The target is a DUF5666 domain-containing protein, named for a domain of unknown function. The site considered here combines its largely hydrophobic N-terminal segment with a more polar surface of helix and loops.

Target sequence: MAFALAGFGPIGGQSAAGNLPAQYVYTSTDANSAIDASGYFNEVSGTLNVGDIIQVHGATGGTRTVTNHVVVSNASGVVDVSDGTVVAVVTDSD

The binder is an antibody Fv with this starting sequence: VH: QVQLQQSGPRLVRPSQTLSLTCAISGDSISNSYAFWSWIRQSPSRGLEWLGRTYLGNMRIDDYAVSVKSRITVNPDTSRNQFTLQLNSVTPEDTALYYCARRTTPEDESGYYFDYWGQGTLVTVSS VL: QSALTQPASVSGSPGQSITISCTGTSSDVGRYNYVSWYQQHPDKAPKVLLYEDSERASGVSSRFSGSKSGNTASLTISGLQAEDQADYHCSSFAGGNFGVFGGGTKLTVL

Co-folded model of the target and the binder:
Amino acid sequence: MAFALAGFGPIGGQSAAGNLPAQYVYTSTDANSAIDASGYFNEVSGTLNVGDIIQVHGATGGTRTVTNHVVVSNASGVVDVSDGTVVAVVTDSD
Amino acid sequence: QVQLQQSGPRLVRPSQTLSLTCAISGDSISNSYAFWSWIRQSPSRGLEWLGRTYLGNMRIDDYAVSVKSRITVNPDTSRNQFTLQLNSVTPEDTALYYCARRTTPEDESGYYFDYWGQGTLVTVSS
Amino acid sequence: QSALTQPASVSGSPGQSITISCTGTSSDVGRYNYVSWYQQHPDKAPKVLLYEDSERASGVSSRFSGSKSGNTASLTISGLQAEDQADYHCSSFAGGNFGVFGGGTKLTVL
Repeated sequence: MAFALAGFGPIGGQSAAGNLPAQYVYTSTDANSAIDASGYFNEVSGTLNVGDIIQVHGATGGTRTVTNHVVVSNASGVVDVSDGTVVAVVTDSD
Repeated sequence: QVQLQQSGPRLVRPSQTLSLTCAISGDSISNSYAFWSWIRQSPSRGLEWLGRTYLGNMRIDDYAVSVKSRITVNPDTSRNQFTLQLNSVTPEDTALYYCARRTTPEDESGYYFDYWGQGTLVTVSS
Repeated sequence: QSALTQPASVSGSPGQSITISCTGTSSDVGRYNYVSWYQQHPDKAPKVLLYEDSERASGVSSRFSGSKSGNTASLTISGLQAEDQADYHCSSFAGGNFGVFGGGTKLTVL
């Protein structure tokens, strides 16, 4: 299970001053528990700041989960994100 | 087959800007699975990573703390190449400069440099 | 910033095995499985031998093997040959630096 940079990208436009929290989307076949582990996003530690939001679409090879995570720390290139707030569990109920 | 071909001047005066180019064949600067990097080598410091650029879903540039205030790495999609600019050079910047591709496979094991340019020895002196 | 520690030189005779160490910290070599090893002949660019601590790059002889214990990675070359005479570099990820290298080891084949 590993971070896939090809699944990572920004949401929305740029701040003119660059001082607002940024928002990103991430999609992966990895489970949420792997994605929210310490260090999972280290490849983009130079891009992420504390307070940034990452919308994660996890487990995309099965029952997709959609969760929002905040970057809680980025110390010495080790990124920690929150466990995440569920946006939706994507299932066909109809 | 991926090949990286370097070009640029070999002698730069102190306080000037060092400028090198790395042309890519067999791959694209926009490869979403690769970072394009500059690494230098000197007897006193060995190999030293300087910075990188990425042009996948977004542009990502990262620079080593030691040079962050003086360095820029710029991709050029029209020529399939990327450049190094290092401002305000001193004799301590004298080194053999390499460009290299760093892979980003889907797992965490992708932190290695699989293709290197031929190297450019840059001397900074009066 | 931080450099990984390698011996400056090692030597061996043809047919012997040698080991080159690469010592980091619990924040780099000891934290990740991202140690890679490069061979560099005189006047040539480095060429990757191993990655992910012990995985051989394509086309690399099984005479080259890697291991890691704690904060120290090791490159072992068995069946030493004259063409193995080169400089060897280790590398790892270290926070904020996307390519930390050792000082390099000169291997002499006697």

Binder residues carry the prefix H: (heavy chain) or L: (light chain), target residues have none, and numbering is sequential along each chain. All structures and effects come from computation, with no experimental measurement.

At the start, H:Arg52 and H:Arg102 form salt bridges with Glu43. CDR-H2 lies against the N-terminal segment, while L:Tyr32 hydrogen-bonds to Asn42. Each mutant is made from and compared with the best design so far, called the parent sequence.

The first mutant is H:Y33D + H:T103L + L:V29I + L:F93Y. H:Tyr33 rests on Ala6 and L:Phe93 on Asn42, while the other two make no lasting target contact. The combination is predicted to strengthen binding and becomes the parent sequence. H:Asp33 only grazes Leu5 and Ala6, but H:Ser32 now packs against Ala6. L:Tyr93 stays on Asn42 and adds hydrogen bonds to Ser45 and the Gly77 backbone. Its hydroxyl plausibly suits this polar surface, though its contribution is not isolated.

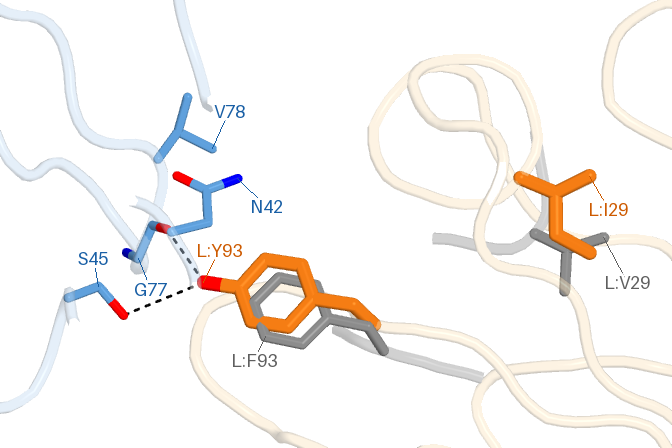
L:F93Y and L:V29I near Asn42, Ser45 and Gly77, with old side chains gray, new ones orange and target residues blue. These views use one predicted model apiece and draw its polar contacts as dashes; a bond that most other predictions lack is treated as absent in the text.

Next comes H:N31S + H:F35V + H:G110K. Of these, only H:Phe35 contacts the target, at Leu5 and Glu43. Predicted affinity is about the same, so the parent sequence stays. The pose shifts, H:Val35 just reaches Leu5, and H:Thr104 engages that leucine as H:Glu106 leaves Ala4. Gains and losses may cancel.

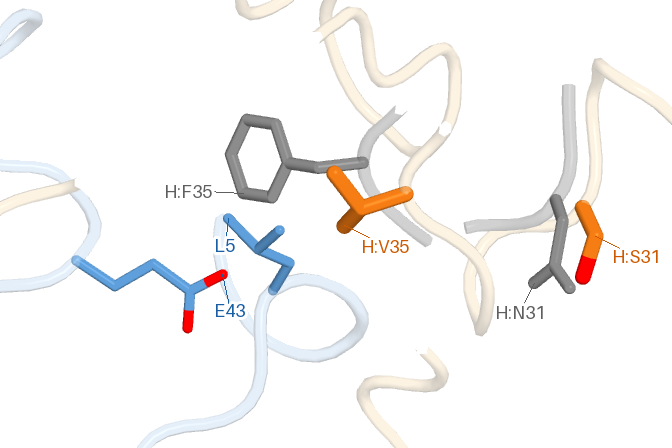
H:F35V and H:N31S, with Leu5 and Glu43.

In H:A34G + H:R102I + L:G95Q + L:G96E, the replaced arginine pairs with Glu43. H:Ala34 brushes Leu5, and both glycines lie lightly against Ser76 and Gly77. This mutant is predicted to bind far worse. No reliable pose emerges, but removing a charge partner of Glu43 and crowding CDR-L3 are both plausible causes.

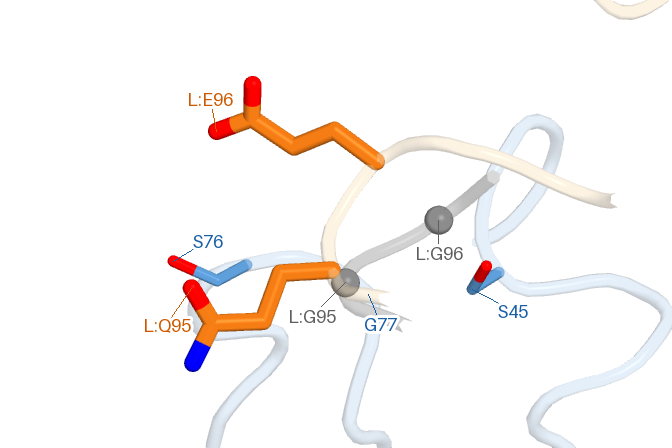
L:G95Q and L:G96E, with Ser45, Ser76 and Gly77.

H:F35V + L:N97S + L:G99Y again removes the ring lying on Leu5 and Glu43, now alongside two CDR-L3 residues without steady contacts. The predicted effect is positive, and all three mutations are carried forward. H:Val35 touches the target only lightly, L:Ser97 grazes Asn42 and Glu43, and L:Gly96 gains a backbone hydrogen bond with Gly77. Since H:F35V also appeared in a neutral mutant, the gain may come from a better-seated CDR-L3.

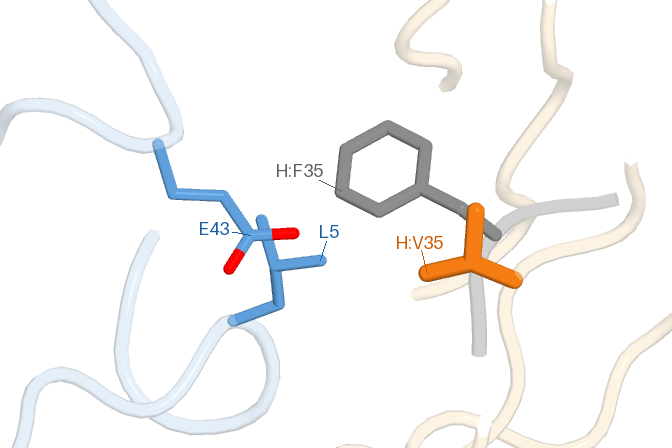
H:F35V, with Leu5 and Glu43.

Consider H:R52H + L:G95T + L:G96Y. H:Arg52 holds both the side chain and backbone of Glu43, L:Gly95 brushes Gly77, and L:Gly96 bonds to its backbone. Predicted affinity falls sharply. In a shifted pose, H:His52 merely rests against Glu43, the L:Thr95 backbone bonds to Asn42, and L:Tyr96 lies on Val78, while L:Tyr32 loses Asn42. Histidine, shorter and mostly uncharged, is probably a poor substitute for arginine here.

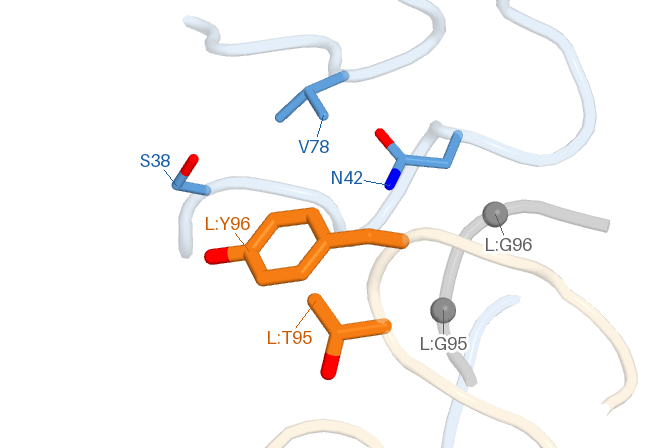
L:G96Y and L:G95T near Ser38, Asn42 and Val78, with the old binder laid onto the new pose.

H:N57R + L:I29V + L:S97D + L:Y99M replaces the asparagine that bonds to the backbone of Ala6 and Phe8. Among the light-chain residues, only L:Ser97 reaches the target, at Asn42 and Glu43. The mutant is far inferior by the score. H:Arg57 lies against Gly9 without those bonds, and L:Tyr32 and L:Gly96 lose theirs too. A short amide can both donate to and accept from a backbone, which may explain why arginine fits less well.

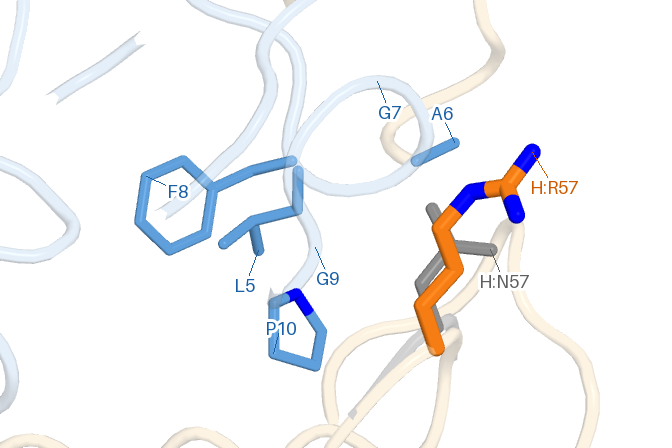
H:N57R, with the target segment from Leu5 to Pro10.

In H:R102K + L:R31L + L:G96N, the old residues respectively pair with Glu43, graze Val78 and bond to Gly77. The mutations are predicted to weaken binding. H:Lys102 keeps the salt bridge, but L:Leu31 has no steady contact, L:Asn96 trades the Gly77 bond for packing against Ser76, and L:Tyr32 loses Asn42. Preserving the charge pair apparently is not enough when the light chain is disturbed.

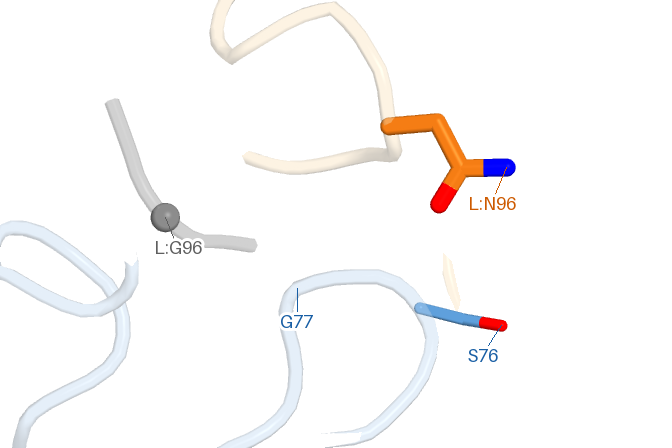
L:G96N near Ser76 and Gly77, with the old binder superposed on the new pose.

H:V35K + H:I60N + L:R31K + L:G96M alters both chains. H:Val35 lightly touches Leu5 and Glu43, H:Ile60 skims Leu5, Phe8, Val44 and Thr47, L:Arg31 grazes Val78, and L:Gly96 bonds to Gly77. The predicted effect is strongly negative. The complex cannot be modelled with confidence, so polar groups beside Leu5 and bulk at L:Gly96 remain only suspects.

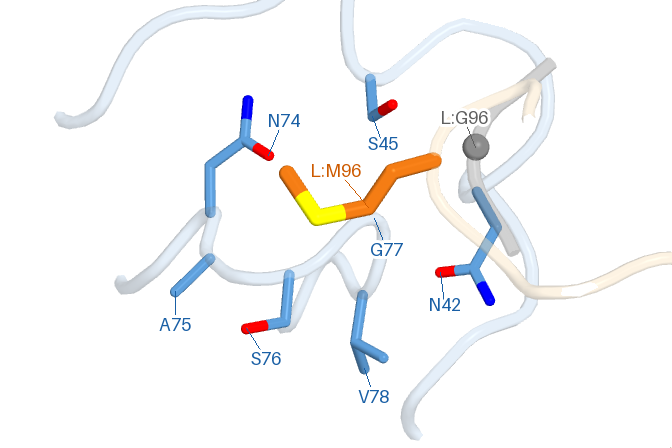
L:G96M near Asn42, Ser76 and Gly77, with the mutant laid onto the earlier pose.

H:D33Y + H:L103T + L:S97N restores three starting residues. H:Asp33 brushes Ala6, L:Ser97 brushes Asn42 and Glu43, and H:Leu103 has no steady contact. Predicted affinity falls. Yet H:Tyr33 packs against Ala6 again, L:Asn97 extends to Ser45 and Gly46, and H:Glu106 bonds to the Leu5 backbone. The contacts do not explain this result.

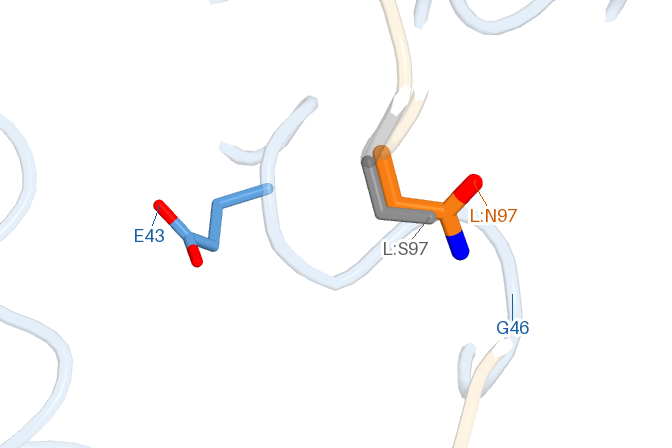
L:S97N, with Glu43 and Gly46.

Now take H:R52T + H:Y54S + H:M58D + H:R102E. Both arginines pair with Glu43, H:Tyr54 covers Leu5 and bonds to the Ala6 backbone, and H:Met58 nestles among Phe8, Pro10 and Tyr24. The mutant is predicted to bind much worse and yields no dependable pose. It likely suffers from placing one carboxylate beside Glu43 and another against a hydrophobic patch.

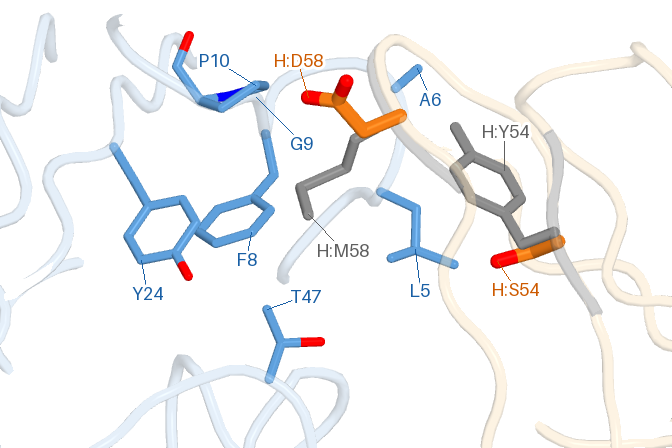
H:M58D and H:Y54S near Leu5, Phe8, Pro10 and Tyr24, with the mutant placed in the earlier pose.

H:D33N + H:Y54N + L:Y32N + L:Y93L replaces an aspartate grazing Ala6 and three tyrosines. H:Tyr54 engages Leu5 and Ala6, L:Tyr32 bonds to Asn42, and L:Tyr93 by now only skims Asn42 and Glu43. These mutations are predicted to weaken binding greatly. There is no trustworthy pose, but the shorter side chains may fail to span the gaps that the rings fill.

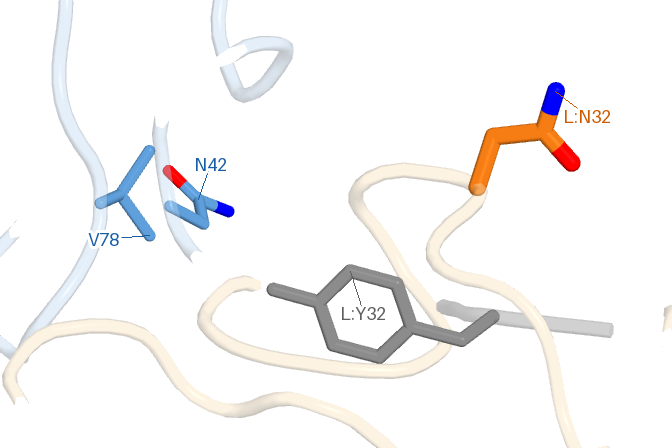
L:Y32N, with Asn42 and Val78.

In H:N31S + H:G110K + L:E55K, none of the old residues contacts the target steadily. The mutant is superior by the score and becomes the parent sequence. The new residues make no steady contact either, but L:Arg31 now bonds to the Ser76 backbone and packs against Val78, and L:Gly96 adds a backbone bond with Asn42. The effect seems indirect, perhaps through loop positioning or added positive charge. The heavy-chain pair appeared earlier in a neutral mutant, but the different background prevents crediting L:E55K alone.

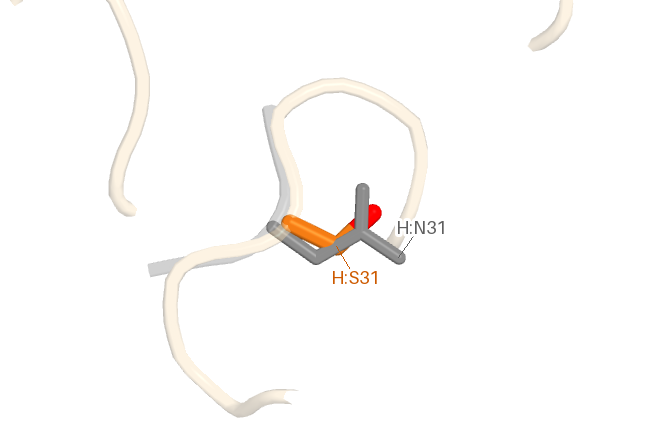
H:N31S, with no target residue close enough to draw.

H:D107K + L:R31G + L:Y32R changes an aspartate brushing Met1 and Ala2, the arginine on Ser76 and Val78, and the tyrosine bonded to Asn42. The predicted effect is negative. H:Lys107 finds a hydrogen bond to Thr29, but L:Gly31 loses contact, L:Arg32 only grazes Ser38, and L:Gly96 loses its Gly77 bond. The light-chain losses probably outweigh the gain.

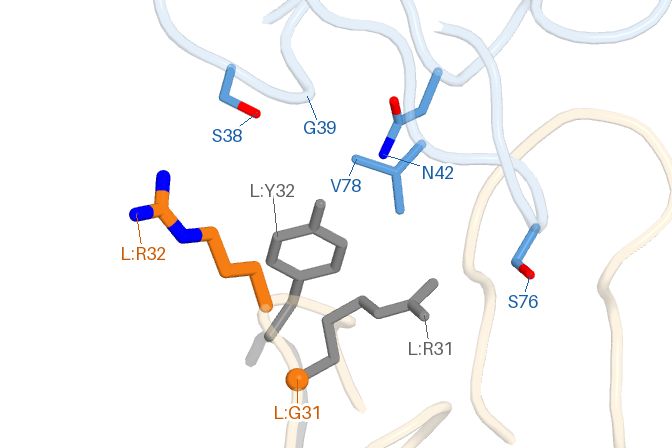
L:Y32R and L:R31G, with Ser38, Asn42, Ser76 and Val78.

With H:T104K + L:Y32N + L:A94L, the threonine starts against Leu5, the tyrosine bonds to Asn42, and the alanine has no steady contact. Predicted affinity falls steeply. H:Lys104 bonds to the Phe3 backbone, L:Leu94 skims Asn42 and Gly77, L:Asn32 loses touch, and H:Glu106 leaves Ala4. Asparagine may be too short to replace the tyrosine, and lost N-terminal packing may add to the cost.

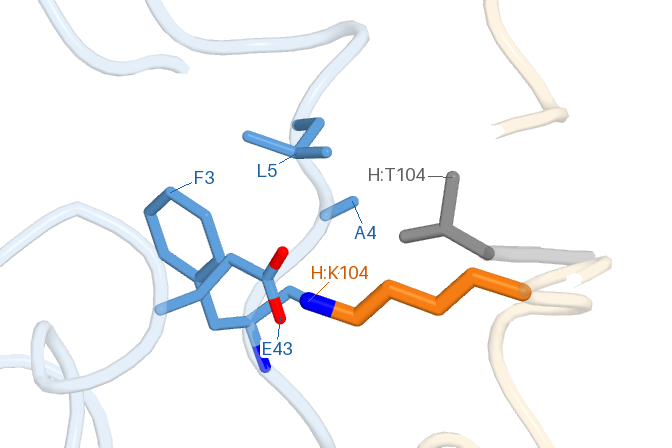
H:T104K, with Phe3, Ala4, Leu5 and Glu43.

In H:S32I + H:E106R + L:Y32K + L:G95L, the serine grazes Ala6, the glutamate rests on Ala4, the tyrosine bonds to Asn42, and the glycine brushes Asn42 and Gly77. The mutant is inferior by the score. H:Ile32 and H:Arg106 make only glancing contacts, and L:Lys32 makes no steady one. L:Leu95 packs against Val78 while L:Arg31 loses both Val78 and Ser76, suggesting displacement. New bonds to the Leu5 and Asn42 backbones apparently do not compensate.

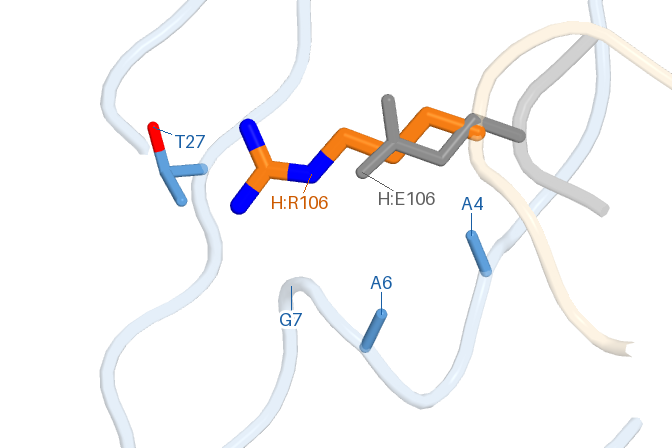
H:E106R, with Ala4, Ala6, Gly7 and Thr27.

H:S109L + L:Y32M + L:G95K replaces a serine skimming Met1 and Ala2, along with the same tyrosine and glycine beside Asn42. It is predicted to bind worse. H:Leu109 packs against Ala2 and L:Lys95 against Val78, but L:Met32 only grazes Ser38 and Gly39. L:Arg31 again loses its contacts, and L:Gly96 its Asn42 bond. Extra packing seems a poor trade for these polar interactions.

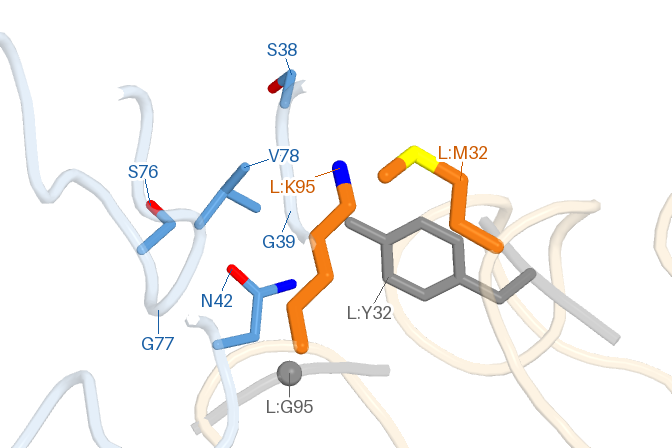
L:Y32M and L:G95K, with Ser38, Gly39, Asn42 and Val78.

The best design overall is H:N31S + H:Y33D + H:F35V + H:T103L + H:G110K + L:V29I + L:E55K + L:F93Y + L:N97S + L:G99Y. It is predicted to bind far better than the start, with a confidently modelled interface.

Final sequence: VH: QVQLQQSGPRLVRPSQTLSLTCAISGDSISSSDAVWSWIRQSPSRGLEWLGRTYLGNMRIDDYAVSVKSRITVNPDTSRNQFTLQLNSVTPEDTALYYCARRLTPEDESKYYFDYWGQGTLVTVSS VL: QSALTQPASVSGSPGQSITISCTGTSSDIGRYNYVSWYQQHPDKAPKVLLYEDSKRASGVSSRFSGSKSGNTASLTISGLQAEDQADYHCSSYAGGSFYVFGGGTKLTVL

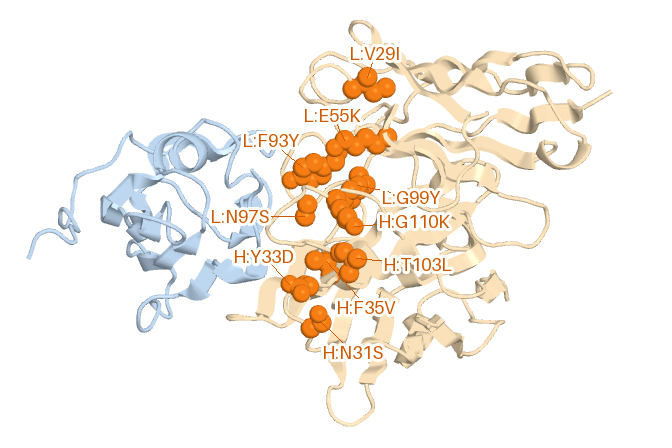
The final complex, with the target pale blue, the binder pale orange and side chains that differ from the start as orange spheres.

For this target, the predictions favor positive partners for Glu43, supplied by H:Arg52 and H:Arg102. Along the N-terminal segment, they favor hydrophobic packing combined with backbone recognition: flexible, nonpolar H:Met58 against Phe8, Gly9, Pro10 and Tyr24, aromatic H:Tyr54 on Leu5, and the short amide of H:Asn57 at Ala6 and Phe8. H:Thr104 and H:Glu106 add packing against Leu5 and Ala4.

On the polar side, they favor the reach and hydroxyl of L:Tyr32 at Asn42, the long L:Arg31 at Ser76 and Val78, and the small L:Gly95 and L:Gly96, which likely let the CDR-L3 backbone approach Asn42 and Gly77. They disfavor enlarging those glycines, replacing L:Tyr32, or putting acidic groups against Glu43 or the hydrophobic patch. Because the mutations come in groups, these preferences are inferences, but every predicted gain keeps this core and changes the residues around it.